Q: What is the target?

A: It is a bacterial 2-C-methyl-D-erythritol 4-phosphate cytidylyltransferase, or possibly one domain of it. The binder is an 89-residue minibinder.

Q: Here are the sequences.

Target: MFIKILTKEYRGEKYYYASLVENKRIDGKVVQTVKANLGAVTGEQIPYLKAAYAKKKPRLVYDED

Starting binder: SEEEKDRKEMAEQIIFTKLLIKEYKKHGPFKVVQPQPGQQAQQGQGGPEQVLPFTAEAAKFIARQFRKLLKQYIKEFPDDADELLKKLQ

The two are predicted to dock like this:
């Protein structure tokens, strides 16, 4: 299960839409299913979304102050 | 089964997003650190890590994503909803 980003362009501006998807093999064909519609996201939000949904979870580093 | 595998994976993702929100509430801003995809093979070194500052805006965004994913989980797996909700407390 992974994040799929759909990029659309309108009047020179880029717009991003995120979905959680799964690829399954059915009768030798790859079929992609949408598990959740995550809606519109900004370019800056994409790395956070991908980190949150990564199979290998990231490290969390805290400030001691 | 494929459905049970999908359910468990989705539950793990929901739990992790909740953990991020809890850690922000407990510690304030922190950093999320992971290897950059596809970068390590090019240099033969350990490769640079991606550092993402987890600020108030990131917490707000992840909280919205948590709610969307939880709603979908309850809809798709109603018989397992109570078990997950207990884990999220």
């Amino acid at each position: 299960m992974f994040i799929k980003i759909l990029t659309k362009e309108y009047r020179g501006e880029k717009y991003y839409y995120a979905s959680l998807v799964e690829n399954k093999r059915i009768d030798g064909k790859v079929v992609q299913t949408v598990k959740a519609n995550l809606g519109a996201v900004t370019g800056e939000q994409i790395p956070y979304l991908k980190a949150a949904y990564a199979k290998k979870k990231p490290r969390l580093v805290y400030d001691e102050d | 089964s494929e459905e049970e595998k999908d359910r468990k994976e989705m539950a793990e993702q929901i739990i992790f997003t909740k953990l991020l929100i809890k850690e922000y509430k407990k510690h304030g801003p922190f950093k999320v650190v992971q290897p950059q995809p596809g970068q390590q093979a090019q240099q033969g070194q350990g490769g640079p890590e991606q550092v993402l500052p987890f600020t108030a805006e990131a917490a707000k965004f992840i909280a919205r994503q948590f709610r969307k994913l939880l709603k979908q989980y309850i809809k798709e797996f109603p018989d397992d909803a109570d078990e997950l909700l207990k884990k999220l407390q």

Which site does the binder cover?

A: It covers the target's helical surface from Q45 to Y53, the stretch from K57 to D63, and a region including M1, E22, K24 and K35. Two binder helices and two strands supply the contacts, with the first strand pairing with the backbone of target R59 and V61. All structures and outcomes here come from computation, not from binding measurements.

Q: Each mutant is compared with the parent, the best design so far. What does E9→T do in the binder's first helix?

A: E9 lies against target M1 and hydrogen bonds to its backbone, close to the like charge of target E22. The substitution is predicted to be neutral. T9 still touches M1, without the hydrogen bond or the nearby like charge, so those losses may offset each other. The parent stays.

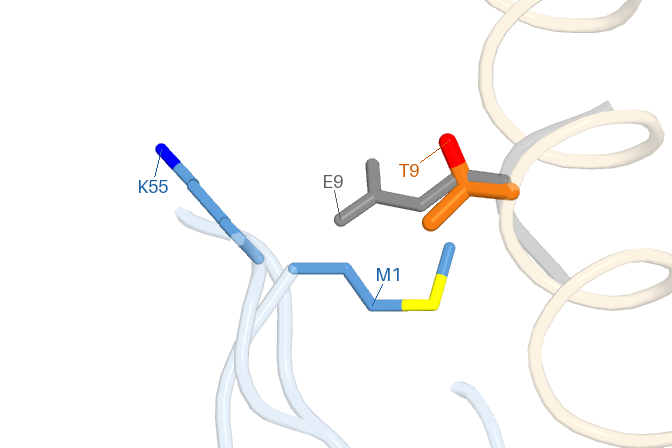
E9→T near target M1 and K55, with the old side chain in gray, the new one in orange and target residues in blue. Only one of the repeated predictions is pictured each time, with dashes for its possible hydrogen bonds; a bond that most other predictions lack is treated as absent in the text.

Q: What about L69→K in the second helix?

A: L69 rests against target Y53. This mutant is predicted to bind worse. K69 still reaches the ring, but a charged side chain probably suits that surface less well than leucine. Elsewhere, binder D6 loses its salt bridge to target K24.

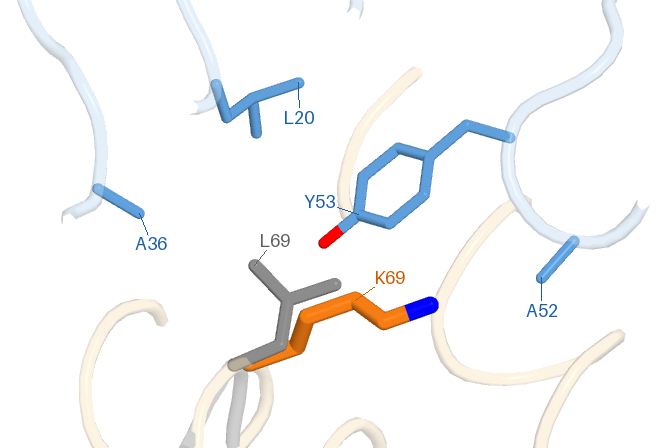
L69→K with target L20, A36, A52 and Y53.

Q: And F61→V, in the same helix?

A: F61 sits against target V41, Q45 and L49. Valine is predicted to impair binding severely. It touches only Q45, apparently too short to cover the hydrophobic V41 and L49. New contacts elsewhere, including a salt bridge from binder E76 to target K35, do not compensate.

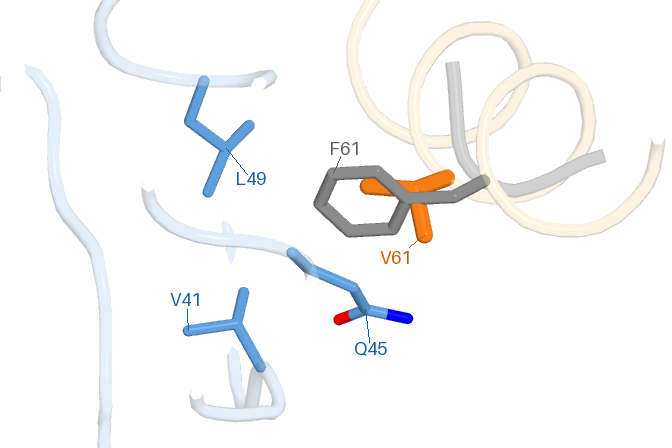
F61→V with target V41, Q45 and L49.

Q: How does Q50→E fare in the second strand?

A: Q50 only grazes target P47. The change is predicted to be harmless, though it is not kept. E50 makes the same faint contact, suggesting that this peripheral position has room for a negative charge.

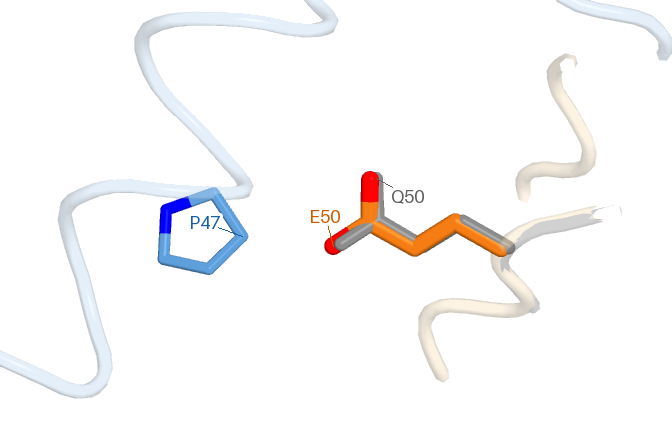
Q50→E beside target P47.

Q: What follows from A11→V in the first helix?

A: A11 makes no consistent contact with the target. Predicted binding is essentially unchanged, and alanine stays. Valine does not engage the target either, so its extra hydrophobic surface probably has nothing there to cover.

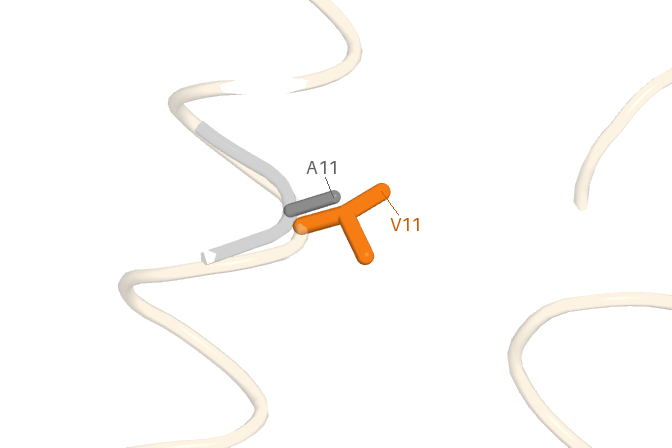
A11→V, with no target residue near enough to be drawn.

Q: What does L52→M do in the second strand?

A: L52 nestles against target P47 and Y48. The mutant is a poorer predicted binder. Methionine touches the same residues, so the contacts alone do not explain the decline. Branched leucine may fit more snugly than a flexible, unbranched chain.

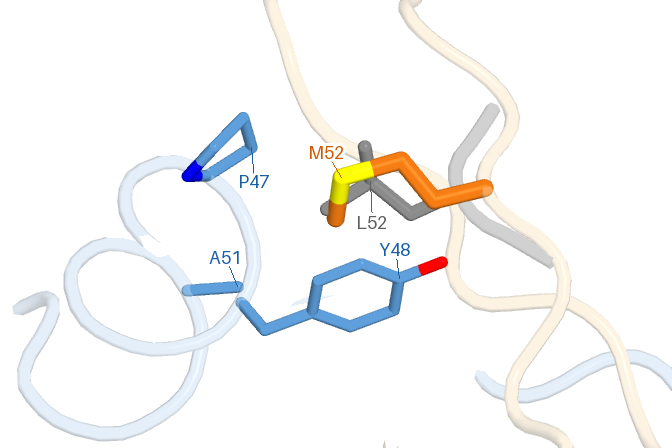
L52→M with target P47, Y48 and A51.

Q: And F54→V, further along that strand?

A: F54 just brushes target Y48. The substitution is predicted to be deleterious. V54 has no lasting target contact, but so faint a loss is a thin explanation. The phenylalanine may also support the binder's own fold.

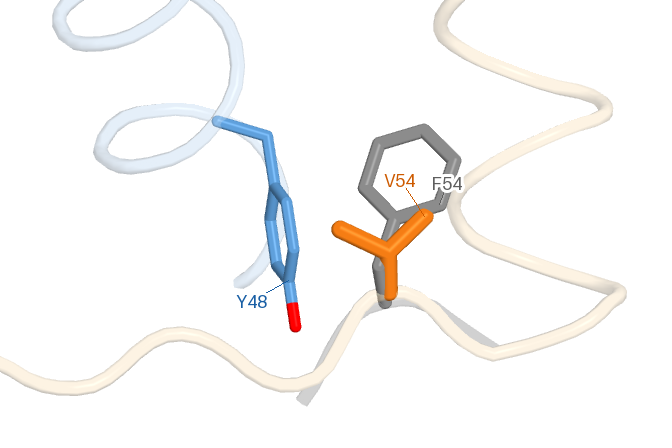
F54→V near target Y48.

Q: What happens with R64→Q in the second helix?

A: R64 has only a glancing contact with target Q45. The mutant is predicted to bind about as well as the parent and is not kept. Q64 does not reliably reach the target, suggesting that neither arginine's length nor its charge contributes much here.

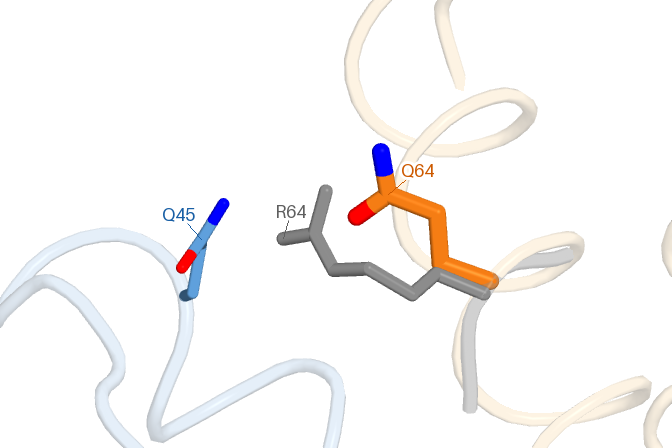
R64→Q near target Q45.

Q: What about E23→G in the first helix?

A: E23 lies against target Y62 and hydrogen bonds to it. Glycine is predicted to be neutral, and the parent stays. G23 hardly meets Y62, while binder M10 gains contact with target M1 and binder L19 with target L60. Either the hydrogen bond is worth little or those gains make up for it.

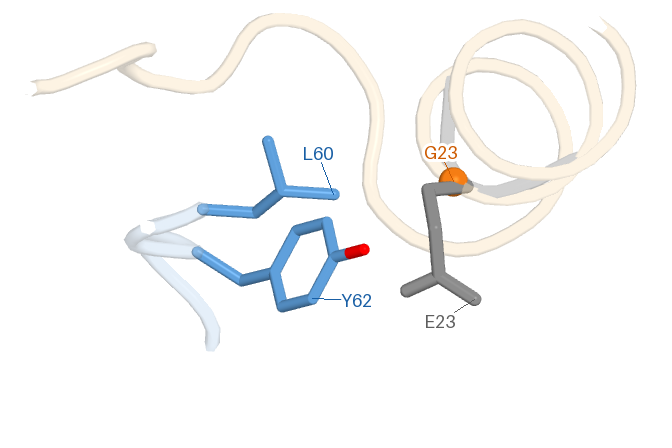
E23→G with target L60 and Y62.

Q: How does P53→Y fare in the second strand?

A: Binder P53 hydrogen bonds through its backbone to target Y48. Tyrosine here is predicted to be harmful. The bond survives, so the contacts leave the result unexplained. Proline's rigid ring may help hold this segment in a suitable shape.

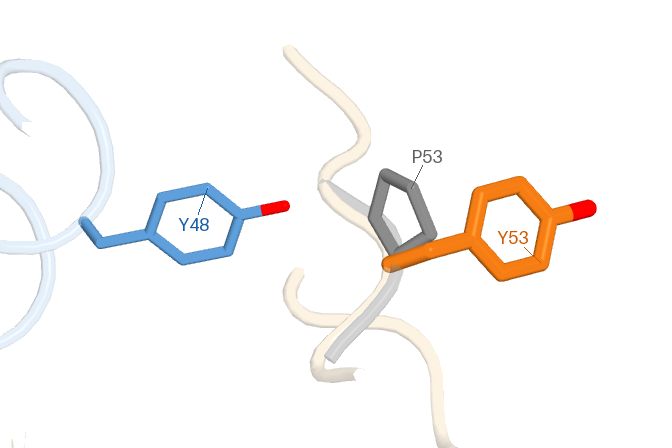
Binder P53→Y beside target Y48.

Q: What does T17→Q do in the first helix?

A: T17 makes only slight contact with target A52. The mutant is predicted to bind better and becomes the parent. Q17 hydrogen bonds to target Y53, and binder Q65 gains a hydrogen bond to the backbone of target L38. Glutamine's longer reach probably lets it span a gap that threonine cannot.

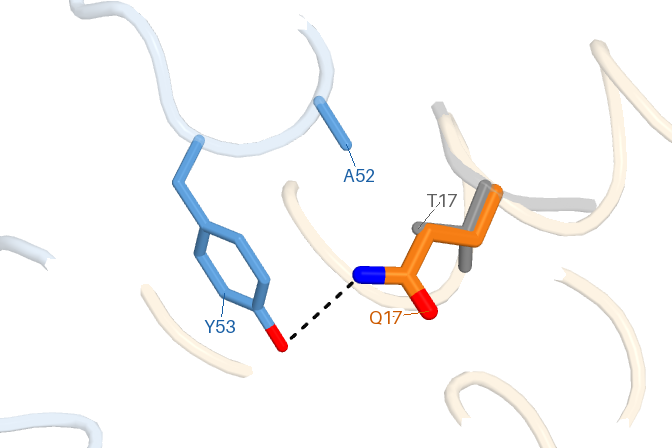
T17→Q with target A52 and Y53.

Q: And F16→D at the neighboring position?

A: F16 lies across target A52, K57 and P58. Aspartate is predicted to impair binding. It forms a salt bridge with K57 but gives up the ring's packing, and binder Q13 loses a hydrogen bond to that lysine. Covering this largely nonpolar patch seems to matter more than pairing with its charge.

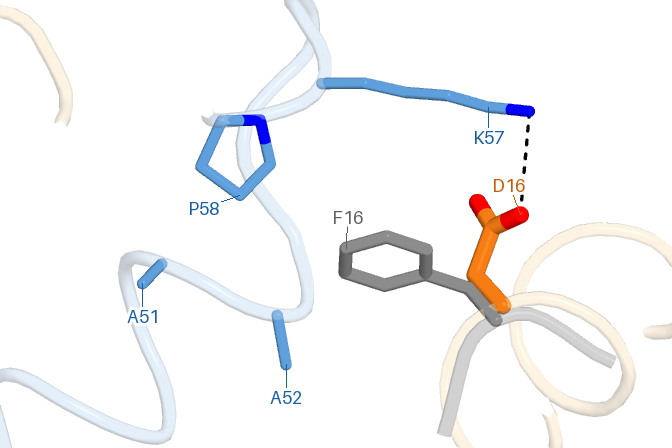
F16→D with target A51, A52, K57 and P58.

Q: What happens with F61→W in the second helix?

A: In the current parent, F61 touches target V41, Q45, Y48 and L49. This mutant is predicted to bind much worse. W61 retains V41, Q45 and L49 and hydrogen bonds to Q45, but loses Y48. Binder Q65 also loses its contact with target L49 and its bond to the L38 backbone. The larger ring may shift the helix, which, together with the valine result, suggests a space with a narrow tolerance for size.

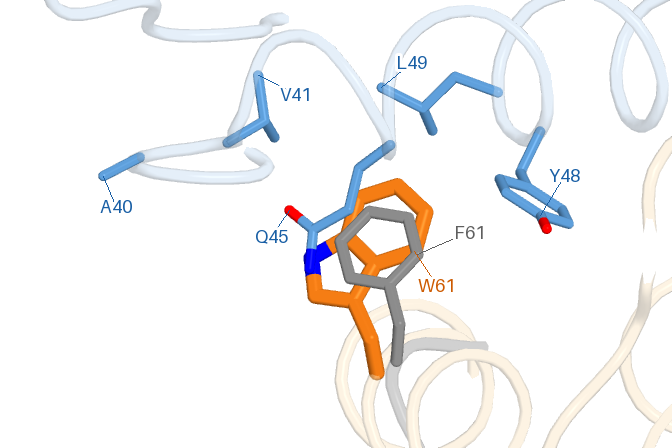
F61→W with target A40, V41, Q45, Y48 and L49.

Q: What about Q13→M in the first helix?

A: Q13 rests against target Y53 and hydrogen bonds to target K57. Methionine is predicted to be beneficial, and this mutant becomes the parent. M13 reaches target M1, L20 and Y53, a hydrophobic cluster that likely suits it better than a polar amide. Binder Q17 now lies against target A52 and Y53 without its hydrogen bond, and the bonds to K57 and the L38 backbone also go. Better packing appears to outweigh those losses.

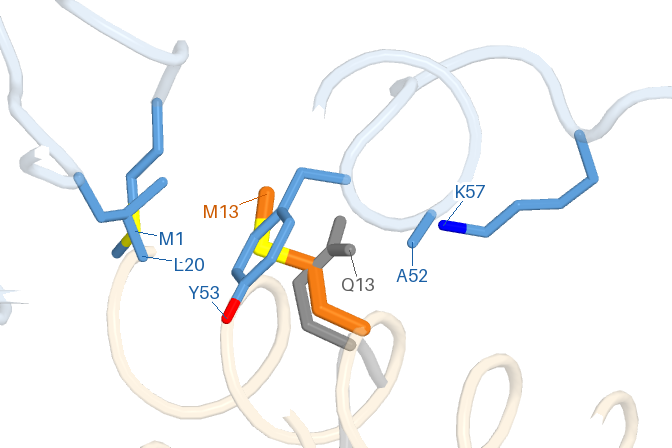
Q13→M with target M1, L20, A52, Y53 and K57.

Q: And F61→I on this parent?

A: F61 still contacts target V41, Q45, Y48 and L49. The result is a poorer predicted binder. Like valine, isoleucine touches only Q45, and a new contact between binder Q65 and target Y53 does not compensate. Hydrophobicity alone seems insufficient without phenylalanine's size and flat shape.

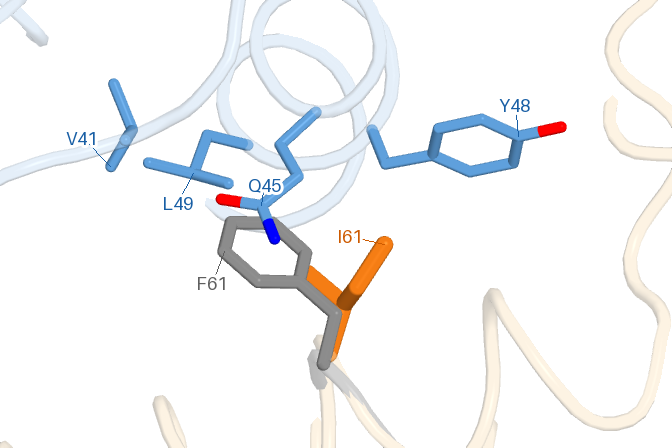
F61→I with target V41, Q45, Y48 and L49.

Q: What does D6→E do near the start of the first helix?

A: D6 touches target M1 and forms salt bridges with target K24 and K35, close to the like charge of target E22. The substitution is predicted to be neutral and is not kept. E6 preserves all these interactions, so the site seems to accommodate the longer side chain.

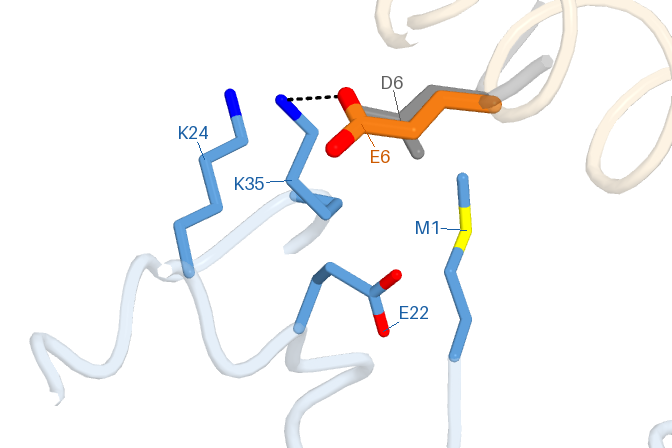
D6→E with target M1, E22, K24 and K35.

Q: And D6→S?

A: The parent's D6 again has its M1 contact and lysine salt bridges, with E22 nearby. Serine is predicted to be harmless, and the parent stays. S6 trades those interactions for a hydrogen bond to target E22, while binder M10 and E76 engage target K35 and binder Q17 regains its bond to target Y53. This mixed-charge patch apparently accepts different polar arrangements.

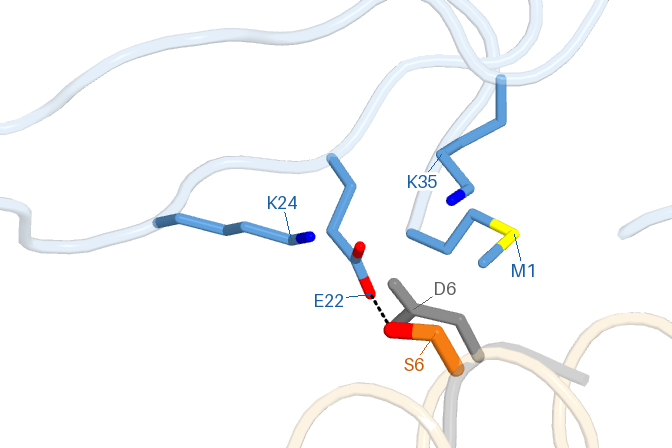
D6→S with target M1, E22, K24 and K35.

Q: How does E12→I fare in the same helix?

A: E12 only skims target K57. Predicted binding stays about level, so glutamate remains. I12 is just as marginal a contact, probably too far out for either charge or hydrophobicity to count.

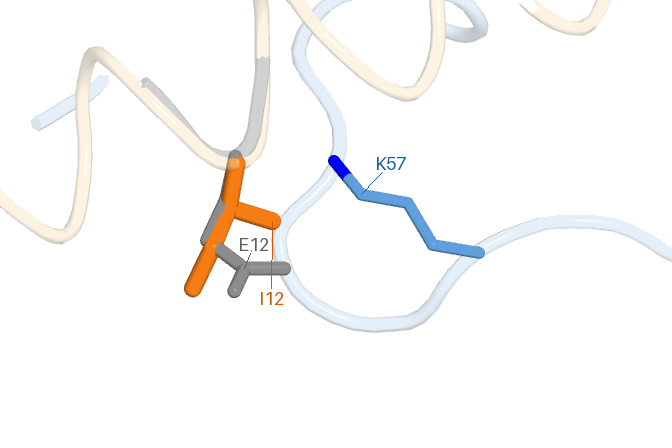
E12→I near target K57.

Q: What about K31→R in the first strand?

A: K31 pairs backbone to backbone with target V61 and forms a salt bridge with target D63. Arginine is predicted to be neutral and is not adopted. It keeps the backbone pairing and leans against V61, but loses the salt bridge. The pairing may matter more than which basic side chain is present.

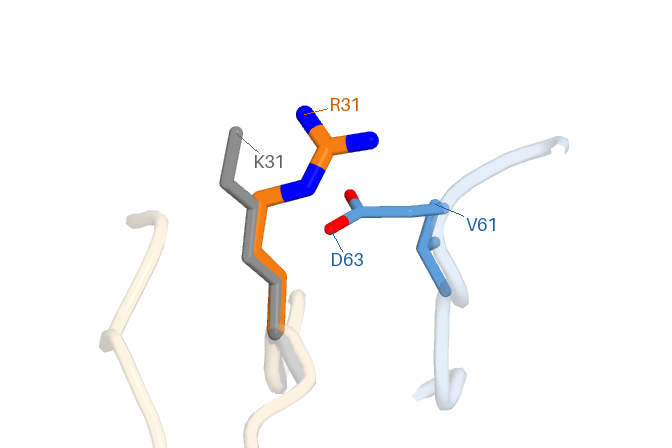
K31→R with target V61 and D63.

Q: Which design is best overall?

A: The one carrying T17→Q and Q13→M. It is predicted to bind much better than the starting design, and its interface is modelled with confidence.

Final binder: SEEEKDRKEMAEMIIFQKLLIKEYKKHGPFKVVQPQPGQQAQQGQGGPEQVLPFTAEAAKFIARQFRKLLKQYIKEFPDDADELLKKLQ

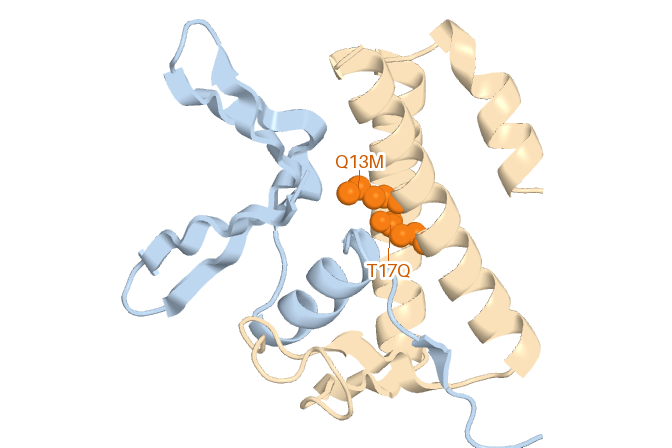
The final complex, with the target in pale blue, the binder in pale orange and the side chains changed from the start as orange spheres.

Q: What does this target want from a binder?

A: The predictions favor close-fitting coverage of its nonpolar surfaces. Binder position 61 is the most sensitive of those tried, preferring phenylalanine against target V41, Q45, Y48 and L49. Position 16 prefers phenylalanine to aspartate over target A52, K57 and P58. Around target Y53, the favored binder residues are methionine at 13, which also reaches target M1 and L20, glutamine at 17 and leucine at 69. Near target P47 and Y48, they are L52, P53 and F54. Binder K31 and V33 also pair with the target's backbone, though no mutant tests removing that pairing.

The predictions argue against shrinking or enlarging binder F61, putting charges in place of F16 or L69, and exchanging L52, P53 or F54 for the residues tried. The substitutions at binder positions 6, 9, 11, 12, 23, 31, 50 and 64 make little predicted difference. Overall, the predictions favor keeping well-fitted packing over trading it for an extra hydrogen bond or salt bridge.